# Fitting a nanobody to a shallow-sided site on a stress protein

How does a binder grip a surface where greasy side chains lie among charges, amides and exposed backbone? It must cover the nonpolar atoms without stranding the polar ones. That is the problem at this largely helical site on a protein from Liolophura japonica, annotated as "universal stress protein in QAH/OAS sulfhydrylase 3'region-like".

Target: MAGQPTSGRTILVAIDGSQNSDNAFTWVLGNIFREGDNVVCVHSAEYKISSGFSDAVAISNMMKEEQERVGNLIAKYAQALKQNGVKGKSIKMEGMKAGEAIVQAAKDESAQIIVTGTRGLGTIRRTIIGSVSDYVVHHATCPVIIYRE

Starting nanobody: QVQLQESGGGLVMTGGSLRLSCAVSGRISSILMVAWFRQAPGKEREFVSGMHWRTEDTYSADSVKDRFTISRDKTKNTVYLQMNSLKPEDTAVYYCAAQRVTVGPAGVGPEEFAYWGQGTQVTVSS

Predicted complex (target, then binder):
Amino acid sequence: MAGQPTSGRTILVAIDGSQNSDNAFTWVLGNIFREGDNVVCVHSAEYKISSGFSDAVAISNMMKEEQERVGNLIAKYAQALKQNGVKGKSIKMEGMKAGEAIVQAAKDESAQIIVTGTRGLGTIRRTIIGSVSDYVVHHATCPVIIYRE
Amino acid sequence: QVQLQESGGGLVMTGGSLRLSCAVSGRISSILMVAWFRQAPGKEREFVSGMHWRTEDTYSADSVKDRFTISRDKTKNTVYLQMNSLKPEDTAVYYCAAQRVTVGPAGVGPEEFAYWGQGTQVTVSS
Repeated sequence: MAGQPTSGRTILVAIDGSQNSDNAFTWVLGNIFREGDNVVCVHSAEYKISSGFSDAVAISNMMKEEQERVGNLIAKYAQALKQNGVKGKSIKMEGMKAGEAIVQAAKDESAQIIVTGTRGLGTIRRTIIGSVSDYVVHHATCPVIIYRE
Repeated sequence: QVQLQESGGGLVMTGGSLRLSCAVSGRISSILMVAWFRQAPGKEREFVSGMHWRTEDTYSADSVKDRFTISRDKTKNTVYLQMNSLKPEDTAVYYCAAQRVTVGPAGVGPEEFAYWGQGTQVTVSS
């Protein structure tokens, strides 16, 4: 018989430009992804400036560099989706903390699965889940996969 | 892990045809592209024809694009290379290769392919 409706699951993948997030993306495609799935890559853009900076030129340059980095990251994953023949999009979220951004994006996109890494400030490859992943696990309303290398 | 096994090589007269087969198994969802390469004695391995796994877009080297056609059978996970109008210069060991899904740009050089079959000999006689 002809195949029945292809799964329309939406898988949300948190990305941050690190090798760990790149590996999470390819791991999802190789292990979780099924034909018909939609993949949304999300980055939380945090344009924080230290209150110790008073030089307007330095602040402007930092903002420009961060905006460029985020734009390049979004474009990189949009192209990765296209290159791999995967339906989806690459988006940024602004104006909230990373964990909140990921959970909100999952709600906005009606994600059935969230994939996030163990990213933490200054501490990588520990057995402790980072603050972002911890927030997502406690607040998500769908299954969460925490990808560890 | 992905495994590739070629078959269908042999001896054929100039102007003849052969169809090569590549059985693909293992972690299929991790494949970006399956391609055929060939290596003649004393020469480097060269790209012949490839197919993106999910989109089925095809690409062929200029030297073969009007004579060779790549296709696949989704039900058997098998990729075919139909070689028509064969010439003596097509004589080579033909390899099936697979490229992994990736975030960065992907090319068609042999170094871009992580998995290789054992090869099958094609000999075109005058």

Every structure and every shift in binding here is computed, and none is measured. Numbering runs sequentially along each chain, not by an antibody scheme. Each round makes changes to the template, the best nanobody so far.

## The CDR1 edge and the CDR3 loop

Round 1 is S29N+G104K. Binder Ser29 rests on target Gly30 and hydrogen-bonds to its backbone, while binder Gly104 bonds through its own backbone to target Gln83. Is the variant a stronger binder or a weaker one?

Result: A stronger one, by prediction, and it becomes the template. Asn29 keeps the packing but drops the bond, and Lys104 keeps its backbone bond. These contacts do not explain the gain.

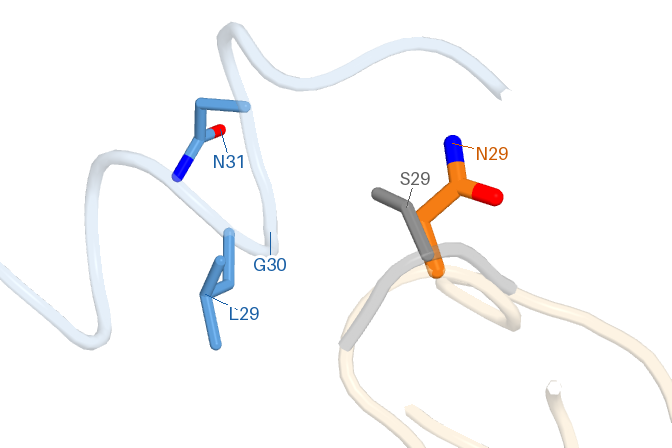
S29N near target Leu29, Gly30 and Asn31, with the old side chain gray, the new one orange and target residues blue. Here and below, any dashes link polar atoms that lie close in one sampled model; the text follows the consensus of the predictions, so the two can differ.

Round 2 is L32F+T55S+V101A+P105L. Binder Leu32 lies against target Asn84, and Val101 against target Thr26 and Leu29. Binder Thr55 and Pro105 graze target Gly85 and Gln83 respectively. Before ordering this variant, should we expect it to hurt binding?

Result: Yes, predicted binding suffers badly. No reliable pose emerges, so we can only guess that alanine covers too little or phenylalanine needs too much room.

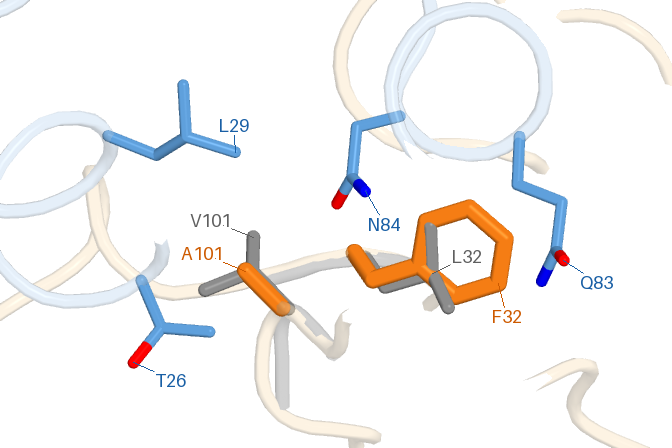
V101A and L32F with target Thr26, Leu29, Gln83 and Asn84.

Round 3 is R27N+I28T+S30L+A114K. Binder Arg27 hydrogen-bonds to target Asn31, Ser30 brushes target Gly30, and Ile28 and Ala114 make no lasting contact. Does the association become less stable?

Result: No, it is predicted to become more stable, and this is the new template. Asn27 bonds to the backbone of target Gly30, and Leu30 packs against that glycine. Binder Asn29 gains a bond to the backbone of target Phe33, and Arg54 gains packing on target Gly85. Thr28 and Lys114 stay clear. Glycine leaves its backbone accessible, which may suit a short amide and a nonpolar cover.

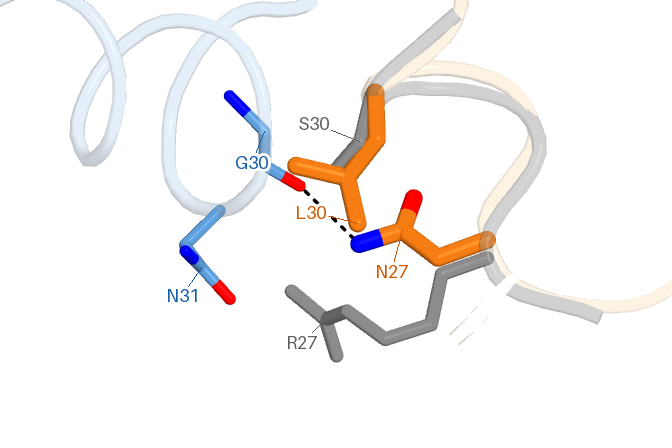
R27N and S30L beside target Gly30 and Asn31.

## The CDR3 tip against the helices

Round 4 is R100T+T102Y. Binder Arg100 skims target Thr26, and the backbone of Thr102 bonds to target Gln83 and Asn84. Is the binder improved?

Result: It appears not; computed binding worsens sharply. Thr100 loses touch, while Tyr102 keeps both bonds. Binder Val103 leaves target Ala80 and Arg54 leaves target Gly85, perhaps because the loop shifts to accommodate the ring.

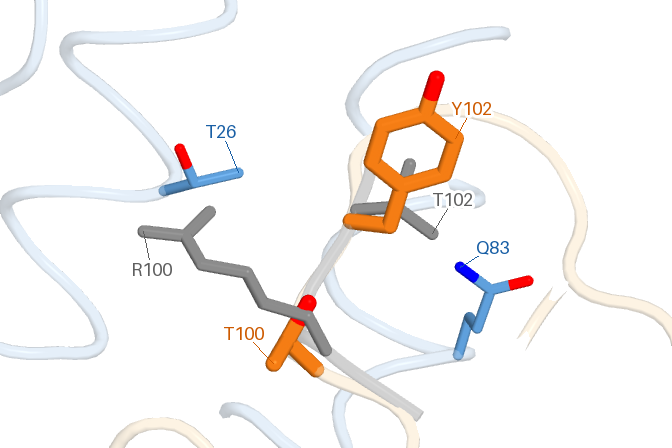
T102Y and R100T with target Thr26 and Gln83.

Round 5 is N27R+H52R+V101L+V103L. Binder Asn27 bonds to target Gly30, and His52 grazes target Gln83. Val101 covers target Thr26, Leu29 and Asn84, while Val103 nestles among target Asp22, Phe25, Lys76, Tyr77 and Ala80. Does this make a stronger binder or a weaker one?

Result: A much weaker one, as modelled. Arg27 returns to target Asn31, and Arg52 bonds to the backbone of target Gln83. Leu101 loses target Thr26, which Leu103 picks up in place of Lys76. Binder Asn29, Leu30 and Arg54 all shed contacts, so the longer leucines may be unseating the nanobody.

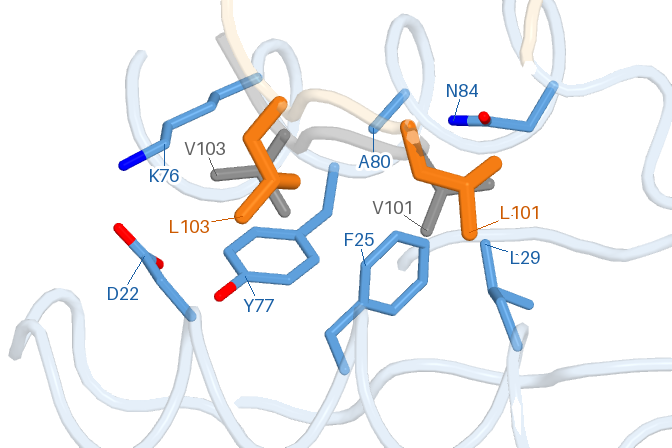
V103L and V101L among target Asp22, Phe25, Leu29, Lys76, Tyr77, Ala80 and Asn84.

Round 6 is T102V+V103I, changing the binder's link to target Gln83 and Asn84 and its neighbour in the pocket by target Phe25. Would this order be likely to hurt binding?

Result: Yes, heavily, in the prediction. Val102 packs on target Gln83 instead of bonding to it, Ile103 misses target Ala80, and Val101 loses target Thr26. A new bond from binder His52 to the Gln83 backbone does not compensate. The tip seems sensitive to small differences in chemistry and shape.

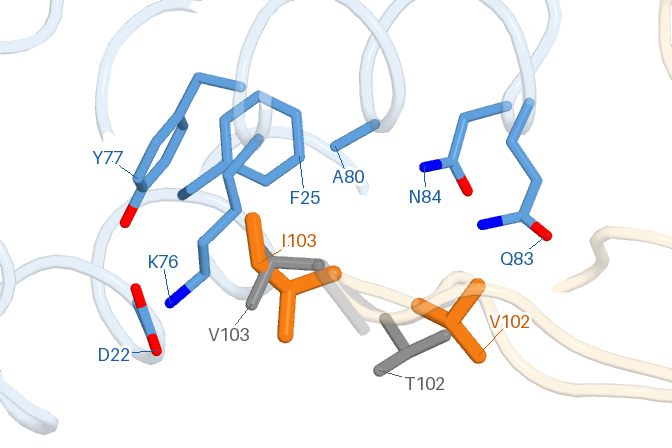
V103I and T102V with target Asp22, Phe25, Lys76, Tyr77, Ala80, Gln83 and Asn84.

Round 7 is R54G+V103Y. Binder Arg54 lies across target Phe33 and Gly85, and Val103 occupies the helical pocket. Is the complex destabilized?

Result: Yes, it is predicted to be far less stable, with no trustworthy pose. Glycine removes a packing surface and tyrosine may overfill the pocket, but neither explanation can be checked.

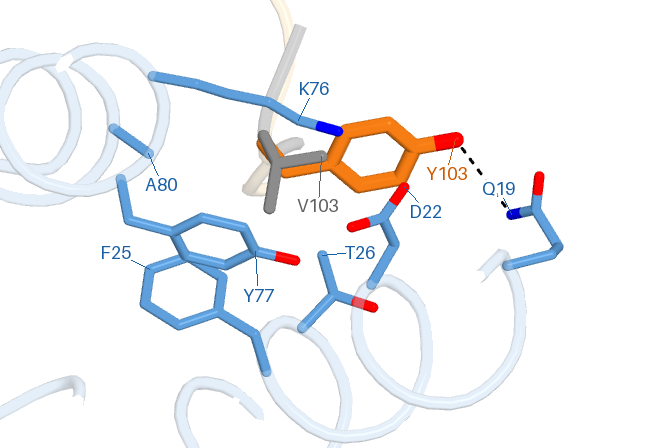
V103Y with target Gln19, Asp22, Phe25, Thr26, Lys76, Tyr77 and Ala80.

## The target's loops and helix ends

Round 8 is N27G+L30W+R54I+T102V. Binder Asn27 and Leu30 meet target Gly30, Arg54 meets target Phe33 and Gly85, and Thr102 bonds to target Gln83 and Asn84. Is this an improvement?

Result: Apparently not; predicted binding falls steeply, and the placement is uncertain. Disturbing all three binding loops together may leave too little support.

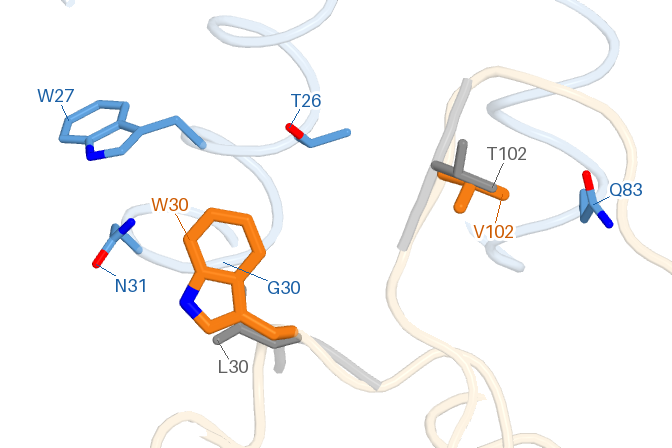
T102V and L30W with target Thr26, Trp27, Gly30, Asn31 and Gln83.

Round 9 is N29D+R54Y+T102Y+P105R. Binder Asn29 touches target Gly30 and bonds to the Phe33 backbone. Arg54 covers target Phe33 and Gly85, Thr102 holds target Gln83 and Asn84, and Pro105 skims Gln83. Should we call the variant stronger or weaker?

Result: Far weaker, by computation, and without a dependable pose. One possible cause is that aspartate lacks the amide hydrogen with which asparagine can bond to a backbone carbonyl.

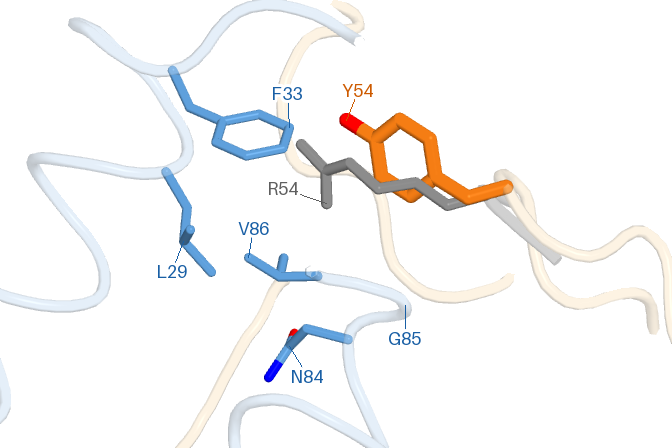
R54Y, laid onto the earlier design's pose, with target Leu29, Phe33, Asn84, Gly85 and Val86.

Round 10 is N29Q+T102V. Binder Asn29 sits by target Gly30 and Phe33, and Thr102 by target Gln83 and Asn84. Before ordering, should we expect harm?

Result: Yes, modelled binding suffers greatly. Both positions keep their contacts, and Gln29 even adds a bond to the backbone of target Leu29. Binder Val103 slips off target Ala80, but the contacts hardly explain so large a loss.

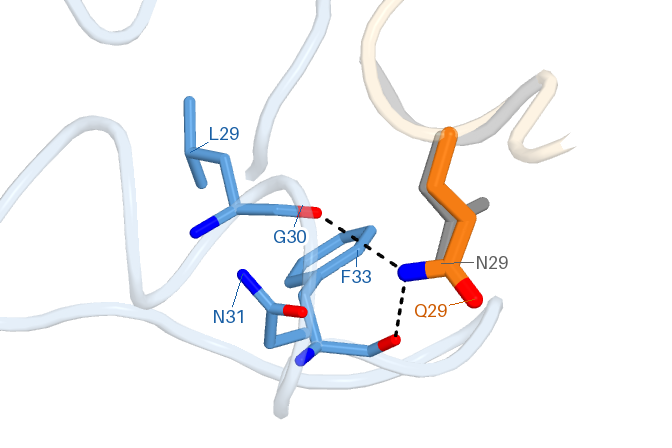
N29Q with target Leu29, Gly30, Asn31 and Phe33.

Round 11 is N29Q+V101S+V103P+A106F. Binder Asn29 meets target Gly30 and Phe33, the valines pack against the helices, and the Ala106 backbone bonds to target Gln83. Does the association lose stability?

Result: Yes, a great deal is predicted to be lost, and no pose is convincing. Serine offers little nonpolar surface, and proline may bend the tip out of shape.

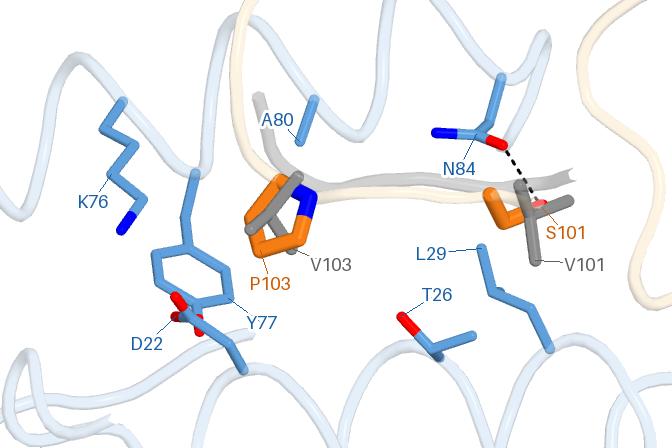
V103P and V101S with target Asp22, Thr26, Leu29, Lys76, Tyr77, Ala80 and Asn84.

Round 12 is L30P+T102L. Binder Leu30 covers target Gly30, and Thr102 bonds to target Gln83 and Asn84. Is the nanobody better for it?

Result: It appears not; predicted binding is much worse. Pro30 still packs, but Leu102 keeps only the Asn84 bond, and Val103 again leaves target Ala80. Threonine's small, polar side chain may help position the tip.

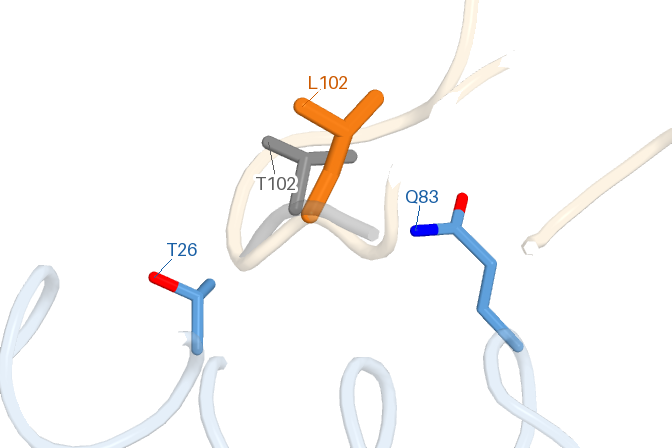
T102L beside target Thr26 and Gln83.

## CDR2 and the surrounding contacts

Round 13 is H52Y+R100E. Binder His52 only brushes target Gln83, and Arg100 only brushes target Thr26. Is the variant stronger or weaker?

Result: Stronger, as predicted, and it takes over as the template. Tyr52 remains a glancing contact, Glu100 makes no steady one, and Thr102 loses its bond to target Gln83. Binder Arg54 now packs on target Asn84 and bonds to its backbone, which may contribute, though the cause is unclear.

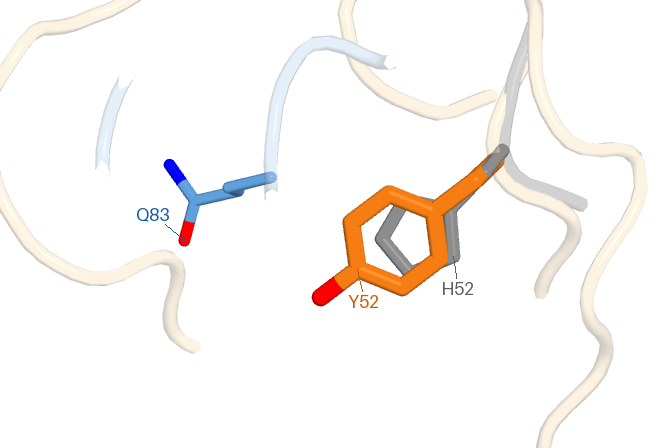
H52Y beside target Gln83.

Round 14 is N27G+N29V+Y52G+A106K. The binder's asparagines bond to the backbone at target Gly30 and Phe33. Tyr52 grazes target Gln83, and Ala106 bonds to it. Would ordering these changes risk hurting binding?

Result: Yes, computed binding drops severely. Both glycines lose contact, Val29 only packs, and Lys106 merely skims target Gln83. Binder Arg54 loses its bond too. Thr102 regains Gln83, but the lost hydrogen bonds probably matter more.

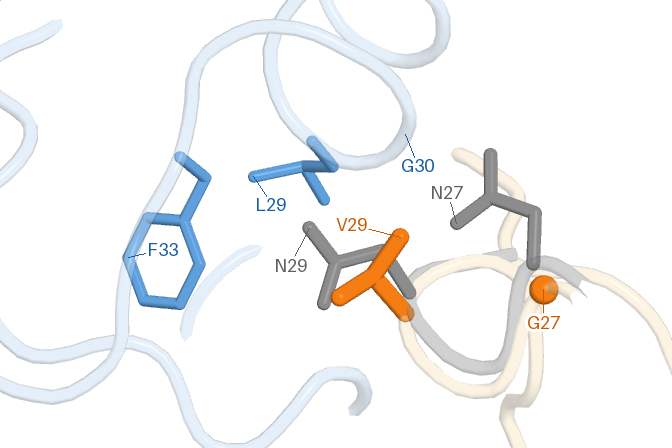
N29V and N27G with target Leu29, Gly30 and Phe33.

Round 15 is Y52D+R54Y. Binder Tyr52 sits at the edge of target Gln83, while Arg54 spans target Phe33, Asn84 and Gly85. Does the complex become less stable?

Result: Yes, far less stable in the model. Asp52 makes no lasting contact and Tyr54 keeps only target Gly85, although Thr102 recovers Gln83. A rigid ring probably cannot copy arginine's flexible reach and backbone bond.

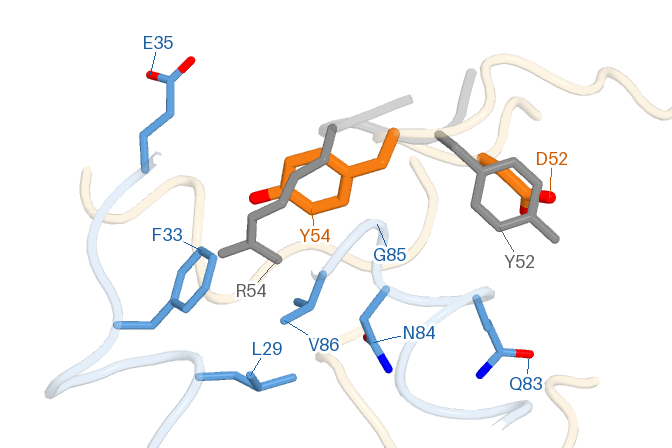
R54Y and Y52D with target Leu29, Phe33, Glu35, Gln83, Asn84, Gly85 and Val86.

Round 16 is N27V+L32N. Binder Asn27 bonds to target Gly30, and Leu32 leans on target Gln83 and Asn84. Is the binder improved?

Result: Seemingly not; predicted binding worsens greatly. Both new residues make only faint contact, while Thr102 regains target Gln83. Valine's side chain cannot hydrogen-bond, and asparagine likely covers less than leucine.

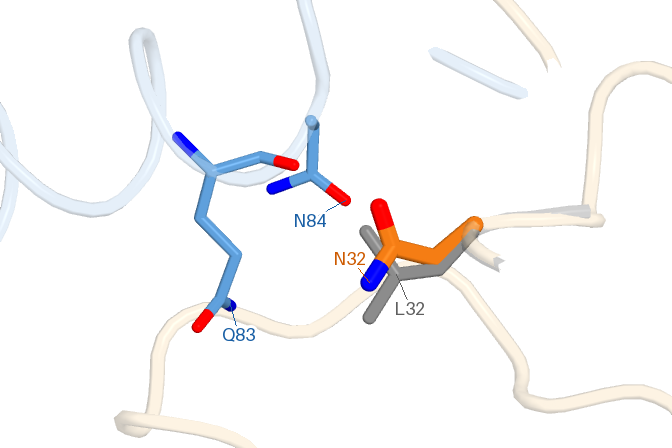
L32N beside target Gln83 and Asn84.

Round 17 is N27A+V103D. Binder Asn27 holds the backbone of target Gly30, and Val103 fills the pocket bordered by target Asp22 and Lys76. Does a stronger or a weaker binder follow?

Result: A far weaker one is predicted. Ala27 loses contact. Asp103 forms a salt bridge with target Lys76 but sits near the like charge of Asp22 and misses Ala80, while Val101 loses target Thr26. Repulsion and the cost of burying a charge may outweigh the bridge.

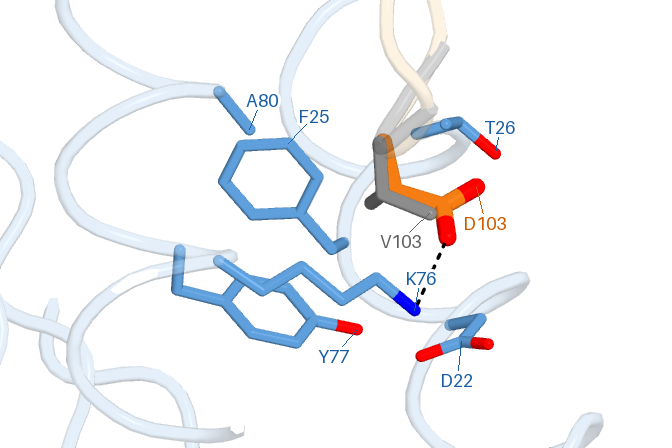
V103D among target Asp22, Phe25, Thr26, Lys76, Tyr77 and Ala80.

## The whole interface

The best design comes from round 13 and carries R27N+I28T+S29N+S30L+H52Y+R100E+G104K+A114K. It is predicted to bind far better than the start, with a confidently modelled interface.

Final nanobody: QVQLQESGGGLVMTGGSLRLSCAVSGNTNLILMVAWFRQAPGKEREFVSGMYWRTEDTYSADSVKDRFTISRDKTKNTVYLQMNSLKPEDTAVYYCAAQEVTVKPAGVGPEEFKYWGQGTQVTVSS

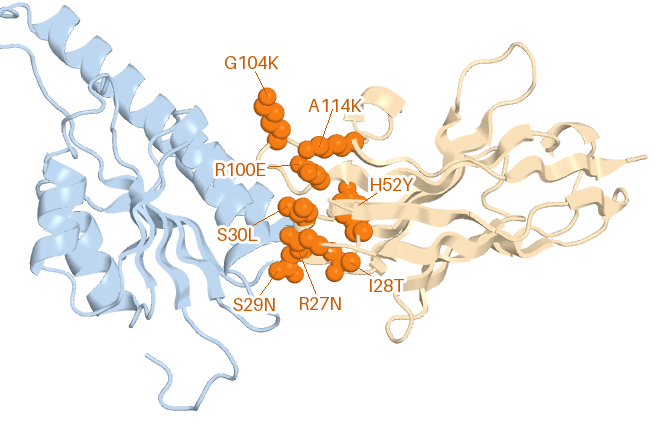
The final complex, with the target pale blue, the binder pale orange and side chains that differ from the start as orange spheres.

No change is tested alone, so each preference is an inference. The predictions favor a compact CDR3 tip: binder Val101 over target Thr26 and Leu29, Thr102 beside it, and Val103 in the pocket by target Phe25 and Tyr77. The binder's backbone at 102 bonds to target Asn84, and at 104 and 106 to target Gln83.

Around that core, they favor short amides at binder 27 and 29 for the exposed backbone of target Gly30 and Phe33. Binder 32 suits leucine against target Gln83 and Asn84, and binder 54 suits a long, hydrogen-bonding arginine across target Phe33, Asn84 and Gly85.

They argue against resizing the tip's side chains, putting an acid beside target Asp22, or giving up the two asparagines or the arginine. An added hydrogen bond or salt bridge is no assurance of better predicted binding when the surrounding packing slips.